# Side-chain swaps in an antibody Fv against a YdhG-like domain

The target is a YdhG-like domain-containing protein from Bacteroidota.

Target sequence: MSSKKVDEFLEKLEHPLKEEMMALRDTIMKVHSEITEDVKWGGPSFYYKGDIATFSLRVKDTLTLVFHQAEGLTSGSVLEPASKGKAYAKFKSLDEVEAKSKELQAVIKQWIQLRDKS

Starting Fv, with heavy (H:) and light (L:) chains each numbered sequentially: VH: QVQLVESGGGVVRPGRSLRLSCAASGFTIKSYNMNWVRQAPGKGLEWVAYISSIRSPTYYRDSVKGRFTISRDDSKNTLYLQMNSLRTEDTAVYYCARDSLGLTEDGNEVELMPVWGLGTTVTVSS VL: DIVMTQSPLSLSVTPGEPASISCRSSQSLFDVYDDNNLDWYLQKPGHSPQLLIYLASSRYSGVPDRFSGSGSGTEYTLKISRVEAEDVGVYYCMQALRLSRTFGQGTKLEIK

Predicted structure:
């Protein structure tokens, strides 16, 4: 049901970086079979024992994946610290998605490890 | 000084075509997402079309899809709206508008639409 | 489409008195940044629209502080603390959550 909701959202979506968003969705969902997805806060959102991250659609020339709770997540340059304990991963092209995919998945794995321990 | 000036409006019969132009000065349209917004006489504002600065995909309101085409010529610093199969409900003042990046209080980027042209009038009547 | 509904559609105000305009959206404009994607425009007679407020409550550059915006989710308000003659025109709310923006019907403000 939630994946159907995300599919329907993406089908109707008007955003210049939609292809990049779809590629990132696949990249995130592959990390663990228990990651779930939904549409929240105006965009596709990913969940594993807490809200991991949500796509922002606000800026049209940059795709931003907003991590809701970035405390304890440490990954090279893929995450930019933000206010209120959040962090951002930003992408401008499919090439950037490919270049940053391993680092992004490492962040998701860190989240899973942190949530499994609590 | 940033400015947008529309032209190409006029009076035409239903079923005919018009091409609107929007000449930009004080900035280069190549770097910006651009919009057309219209306003029917005595009515409110209605977004019509959008062209992205990235790979130039285009988006339209449902009522104009297949009839209108937004395009740009970056060498002439000009935005266009080709309007085919015009209907009486297309009668309006047409504005071009530029998206601009602003900053939130938290330092995040937000796309605003602060720069509007002067408008050009399109009248579709028999 | 996200439908934007303004109230009132017409407003007549004595100079120096406050004014308040409401805007309601058919779905929430709240985003992942905890921002509400609702902008306000003023169209003065014979002019193109000018941006007043963005993200529900942030004043655009050059906008006097007598203009303020508030609200969240689906309900928003624009307030003018002391209406001046230059404030005459039509006020529009606009959702900016989607690329395909939609506007309210407009509120015409006139001076008594």
């Amino acid at each position: 049901m939630s994946s159907k909701k995300v599919d329907e959202f993406l089908e109707k979506l008007e955003h210049p970086l939609k292809e990049e968003m779809m590629a990132l969705r696949d990249t995130i969902m592959k990390v663990h079979s228990e990651i779930t997805e939904d549409v929240k806060w105006g965009g596709p959102s990913f969940y594993y024992k807490g809200d991991i991250a949500t796509f922002s659609l606000r800026v049209k020339d940059t795709l931003t994946l907003v991590f809701h709770q970035a405390e304890g997540l440490t990954s090279g340059s893929v995450l930019e610290p933000a206010s209120k304990g959040k962090a951002y991963a930003k992408f401008k092209s499919l090439d950037e998605v490919e270049a940053k995919s391993k680092e992004l998945q490492a962040v998701i794995k860190q989240w899973i490890q942190l949530r499994d321990k609590s | 000084q940033v400015q947008l000036v529309e032209s190409g409006g006029g009076v035409v019969r239903p079923g005919r075509s018009l091409r609107l132009s929007c000449a930009a000065s004080g900035f280069t349209i190549k770097s910006y997402n651009m919009n057309w917004v219209r306003q029917a006489p005595g009515k409110g504002l209605e977004w019509v079309a959008y062209i992205s600065s990235i790979r130039s995909p285009t988006y339209y309101r449902d009522s104009v899809k297949g009839r209108f085409t937004i395009s740009r010529d970056d060498s002439k610093n000009t935005l266009y709206l080709q309007m085919n199969s015009l209907r009486t409900e297309d009668t309006a003042v047409y504005y071009c508008a530029r998206d601009s990046l602003g900053l939130t209080e938290d330092g995040n980027e937000v796309e605003l639409m602060p720069v509007w042209g002067l408008g050009t009038t399109v009248t579709v009547s028999s | 489409d996200i439908v934007m509904t303004q109230s009132p559609l017409s407003l007549s105000v004595t100079p120096g008195e406050p004014a308040s305009i409401s805007c309601r959206s058919s779905q929430s404009l709240f985003d992942v940044y905890d921002d509400n994607n609702l902008d306000w425009y003023l169209q003065k007679p014979g002019h193109s629209p000018q941006l007043l407020i963005y993200l529900a409550s942030s004043r655009y550059s050059g906008v006097p502080d007598r203009f303020s915006g508030s609200g969240s989710g689906t309900e928003y308000t624009l307030k003018i603390s002391r209406v001046e003659a230059e404030d005459v025109g039509v006020y529009y709310c606009m959702q900016a959550l989607r690329l395909s923006r939609t506007f309210g019907q407009g509120t015409k403000l006139e001076i008594k």

All structures and effects on binding described here are computed predictions, not measurements.

## Step 1: L:F30L

L:F30L is predicted to be a neutral change. In CDR-L1, L:Phe30 rests against Trp41 of the target, whose residues carry no prefix. Leucine keeps this contact, suggesting that it needs a hydrophobic partner but not necessarily an aromatic one. The starting Fv remains the reference, the best design so far.

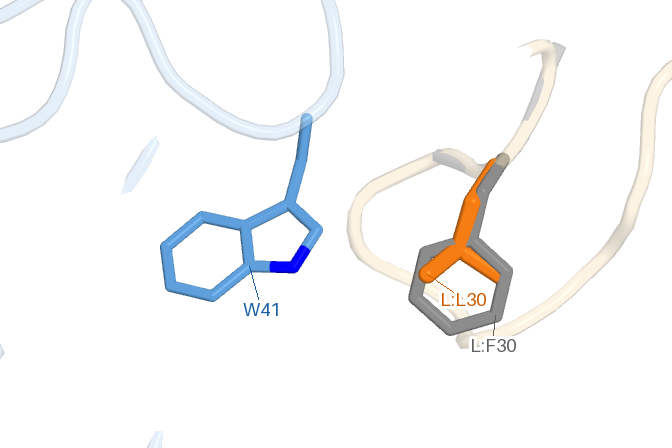
L:F30L beside target Trp41, with the old side chain in gray, the new one in orange and the target in blue. These views use one predicted model apiece and draw its polar contacts as dashes; the discussion ignores those that don't recur across predictions.

## Step 2: H:E111Y

Placed in the reference, H:E111Y shifts predicted binding sharply for the worse. H:Glu111, in CDR-H3, lies against Val59 and Lys60 and hydrogen-bonds to the Lys60 backbone. The tyrosine variant cannot be placed reliably on the target, so its contacts are unknown. The ring may be too bulky to fit beside this loop.

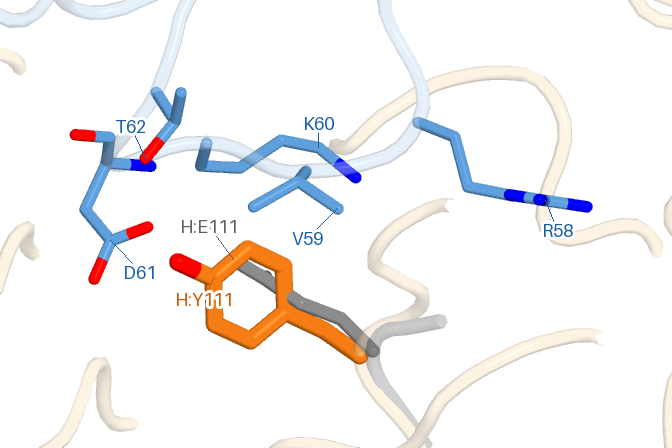
H:E111Y overlaid on the reference pose, near target residues Arg58 to Thr62.

## Step 3: L:D31L

Within the Fv, L:D31L greatly decreases predicted affinity. L:Asp31, in CDR-L1, forms a salt bridge with Arg58, and the leucine variant yields no trustworthy binding geometry. Leucine is similar in size but uncharged, so the loss of a partner for Arg58 is a plausible cause.

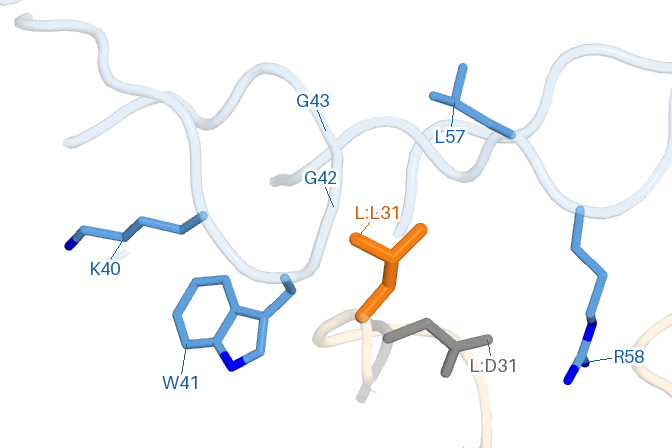
L:D31L overlaid on the reference pose, near target Trp41, Gly42 and Arg58.

## Step 4: H:T104D

If H:T104D is made, binding is expected to be better. H:Thr104, in CDR-H3, only grazes Arg58, whereas aspartate forms a salt bridge with it. Arg58 already pairs with L:Asp31 and L:Asp35, but its broad guanidinium group apparently rewards another carboxylate. This variant becomes the reference.

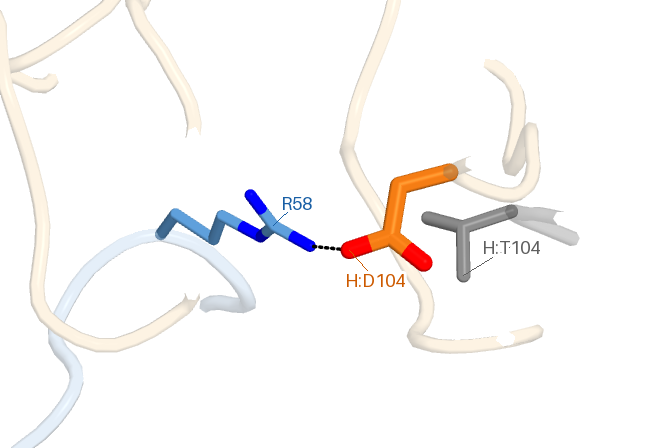
H:T104D beside target Arg58.

## Step 5: L:Y33I

Applied to the reference, L:Y33I strongly disfavors modelled binding. L:Tyr33, in CDR-L1, hydrogen-bonds to Ser56 and nestles among Ser56, Arg58, Val66 and Tyr88. Isoleucine retains only the packing against Ser56 and Tyr88.

Nearby, L:Asp31 exchanges its Arg58 salt bridge for a hydrogen bond to Ser56, and H:Asp106 exchanges its Lys84 bridge for a hydrogen bond to Ser83. The short, branched side chain seems both to underfill the site and to unsettle its neighbors.

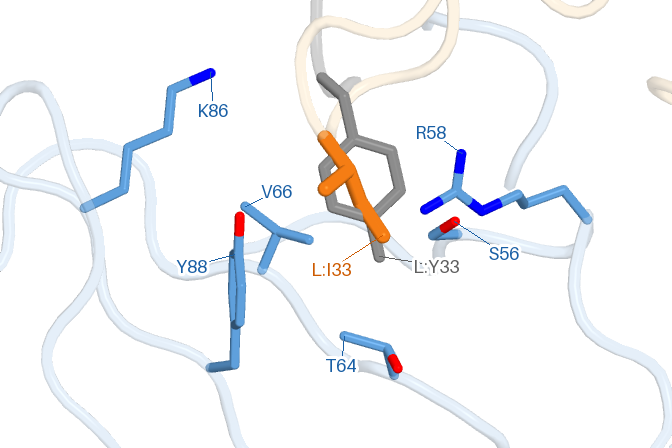
L:Y33I among target Ser56, Arg58, Val66 and Tyr88.

## Step 6: H:D104Y

The prediction for H:D104Y is much poorer binding. Tyrosine hardly reaches Arg58, so the salt bridge from step 4 disappears. The backbone hydrogen bond from H:Glu109 to Arg58 and the bridge from H:Asp106 to Lys84 go too. New contacts, including a bridge from H:Glu111 to Lys60, apparently cannot compensate, and the reference keeps its aspartate.

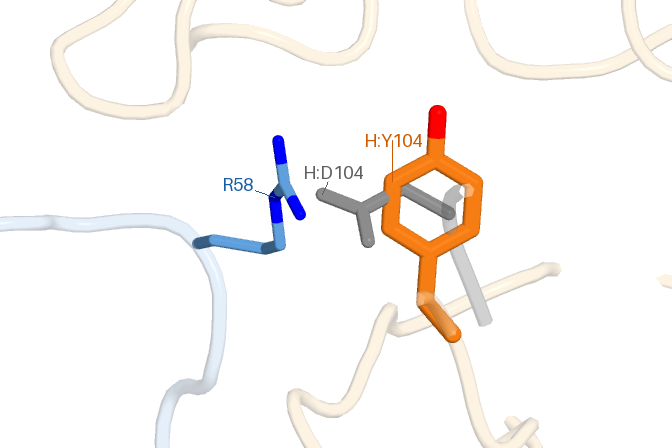
H:D104Y beside target Arg58.

## Step 7: H:R55Y

H:R55Y is computed to be about neutral for binding. H:Arg55, in CDR-H2, forms a salt bridge with Glu20 on a target helix, while tyrosine finds no lasting partner. The bridge therefore seems to contribute little, as is common for ion pairs that compete with water. The swap is not retained.

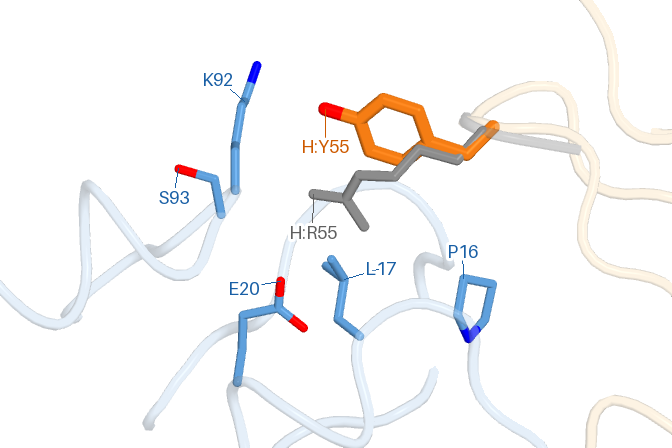
H:R55Y near target Pro16, Glu20 and Lys92.

## Step 8: L:L99I

Introduced into the reference, L:L99I shifts predicted binding unfavorably. Leucine and isoleucine at this CDR-L3 position both lie against Lys60, so the contacts do not explain the difference. Branching closer to the backbone may suit the loop less well.

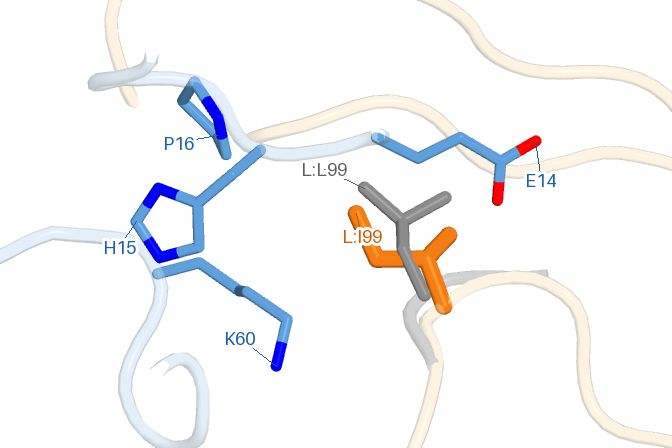
L:L99I near target Glu14, His15, Pro16 and Lys60.

## Step 9: H:E111V

Within the Fv, H:E111V increases predicted affinity. Valine gives up the glutamate's packing and its hydrogen bond to the Lys60 backbone, and merely brushes Val59. Meanwhile, H:Ile54 gains contact with Lys60, and L:Leu99 moves from Lys60 to Val59.

Valine's own contacts do not account for the gain. Read alongside the tyrosine of step 2, the result suggests that a compact residue lets its neighbors settle around this target loop. The reference now carries H:T104D/H:E111V.

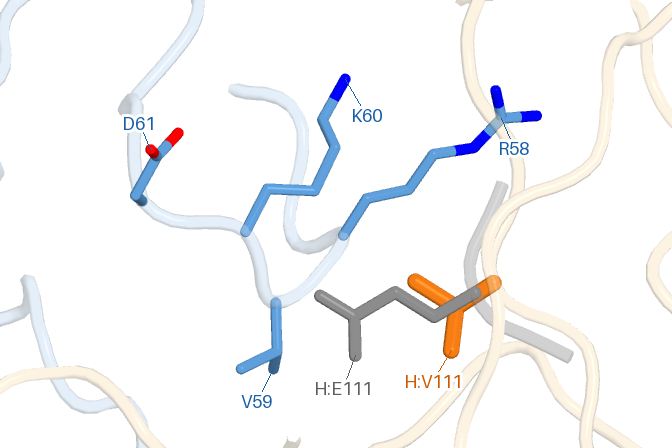
H:E111V beside target Arg58, Val59, Lys60 and Asp61.

## Step 10: L:S100R

With L:S100R, binding is expected to improve. L:Ser100, in CDR-L3, has no persistent target contact in the reference, whereas arginine forms a salt bridge with Glu14, probably helped by its reach. H:Lys65 loses its own bridge to that glutamate, while L:Leu99 gains contact with it and H:Arg55 gains a hydrogen bond to the Lys92 backbone. The swap joins the reference.

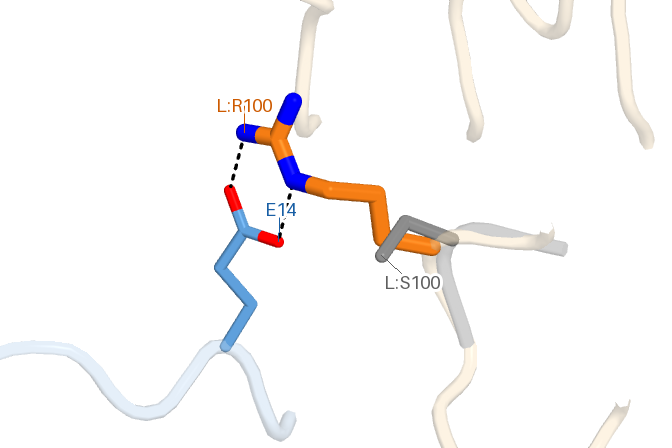
L:S100R beside target Glu14.

## Step 11: H:D106E

Applied to the reference, H:D106E is modelled as binding-neutral. Either acid at this CDR-H3 position lies against Lys84 and forms a salt bridge with it. Glutamate adds a hydrogen bond to Ser83 without evident benefit, suggesting that the flexible lysine accepts either length. Aspartate stays.

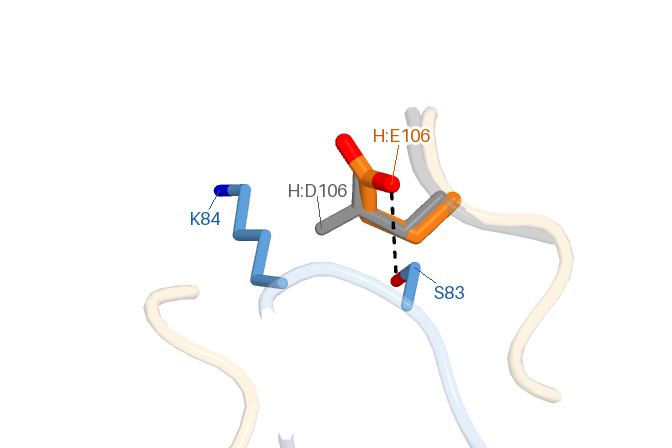
H:D106E beside target Ser83 and Lys84.

## Step 12: L:D35S

The computed result of L:D35S is poorer binding. The salt bridge between this CDR-L1 aspartate and Arg58 becomes a hydrogen bond from serine. The contacts of H:Arg55 with Lys92 and of L:Leu99 with Glu14 also lapse. A neutral hydroxyl appears to be an incomplete substitute for charge beside Arg58.

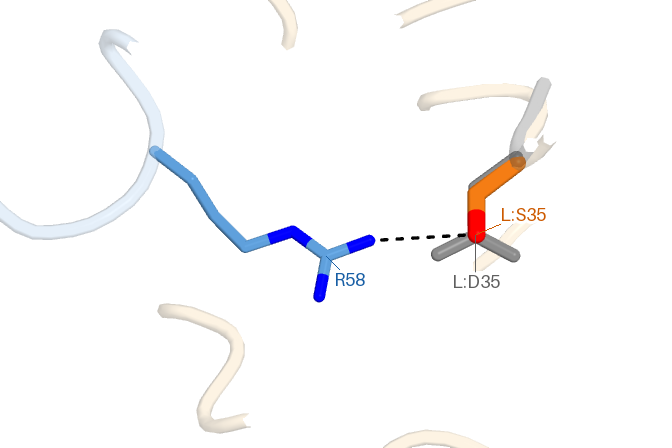
L:D35S beside target Arg58.

## Step 13: L:Y33L

L:Y33L is predicted to give a worse binder. Leucine preserves the tyrosine's packing against Ser56, Arg58 and Tyr88 but loses Val66 and the hydrogen bond to Ser56, and several contacts elsewhere rearrange. The penalty is milder than for isoleucine, perhaps because Arg58 stays engaged, although the two swaps are judged against different references.

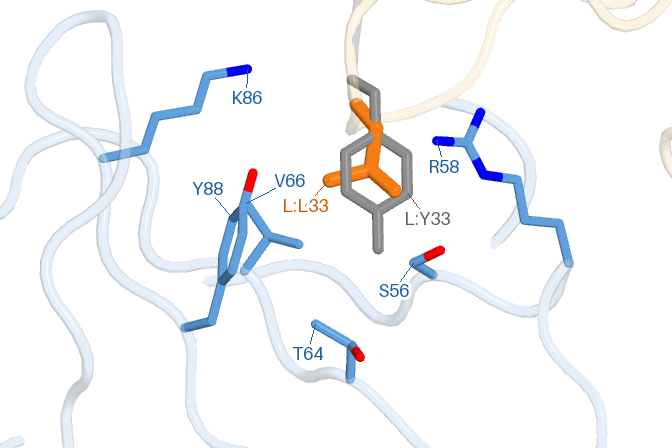
L:Y33L among target Ser56, Arg58, Val66 and Tyr88.

## Step 14: H:Y50F

Placed in the reference, H:Y50F leaves predicted binding about where it is. H:Tyr50, in CDR-H2, makes only glancing contact with Val59, and phenylalanine sits more fully against it. Neither the hydroxyl nor the closer packing seems to matter much, and the reference is unchanged.

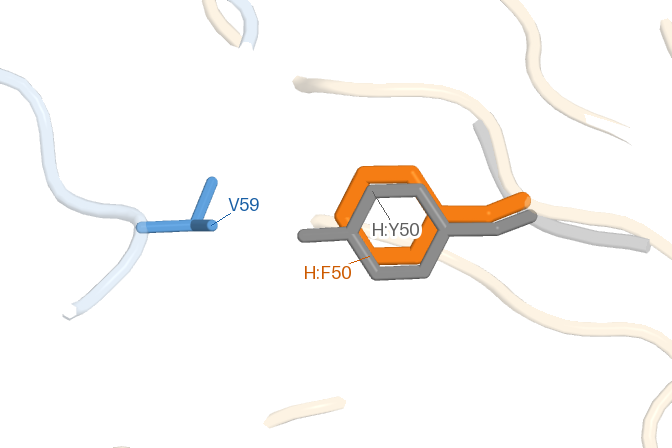
H:Y50F beside target Val59.

## The H:T104D/H:E111V/L:S100R design

The best design of the series is the reference established in step 10. It is predicted to bind far better than the starting Fv, and its interface is modelled with confidence.

Final sequence: VH: QVQLVESGGGVVRPGRSLRLSCAASGFTIKSYNMNWVRQAPGKGLEWVAYISSIRSPTYYRDSVKGRFTISRDDSKNTLYLQMNSLRTEDTAVYYCARDSLGLDEDGNEVVLMPVWGLGTTVTVSS VL: DIVMTQSPLSLSVTPGEPASISCRSSQSLFDVYDDNNLDWYLQKPGHSPQLLIYLASSRYSGVPDRFSGSGSGTEYTLKISRVEAEDVGVYYCMQALRLRRTFGQGTKLEIK

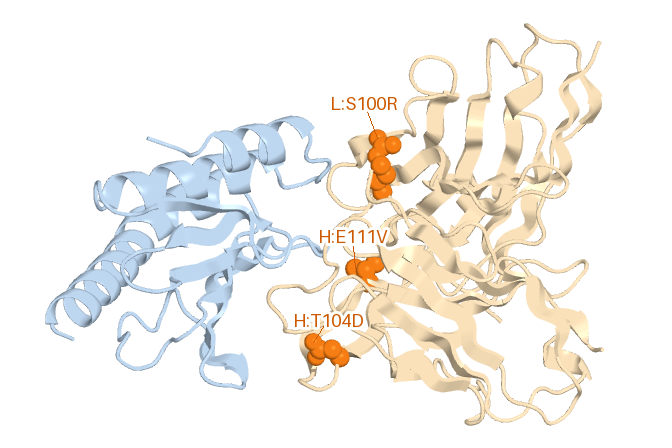
The final complex, with the target in pale blue, the Fv in pale orange and the side chains that differ from the start as orange spheres.

## What the target wants from a binder

The predictions chiefly favor negative charge around Arg58, supplied by L:Asp31, L:Asp35 and H:Asp104. Beside this cluster they favor L:Tyr33, which combines a hydrogen bond to Ser56 with broad packing that extends to the strand residues Val66 and Tyr88. They also prefer a compact valine at H:111, a long, positive side chain at L:100 to meet Glu14, and leucine over isoleucine at L:99.

There is more latitude elsewhere: L:30 accepts leucine, H:50 phenylalanine, H:55 tyrosine and H:106 either acid. The changes to avoid, by these predictions, are removing a carboxylate from around Arg58, replacing L:Tyr33 with a branched aliphatic residue, and placing a bulky tyrosine at H:104 or H:111.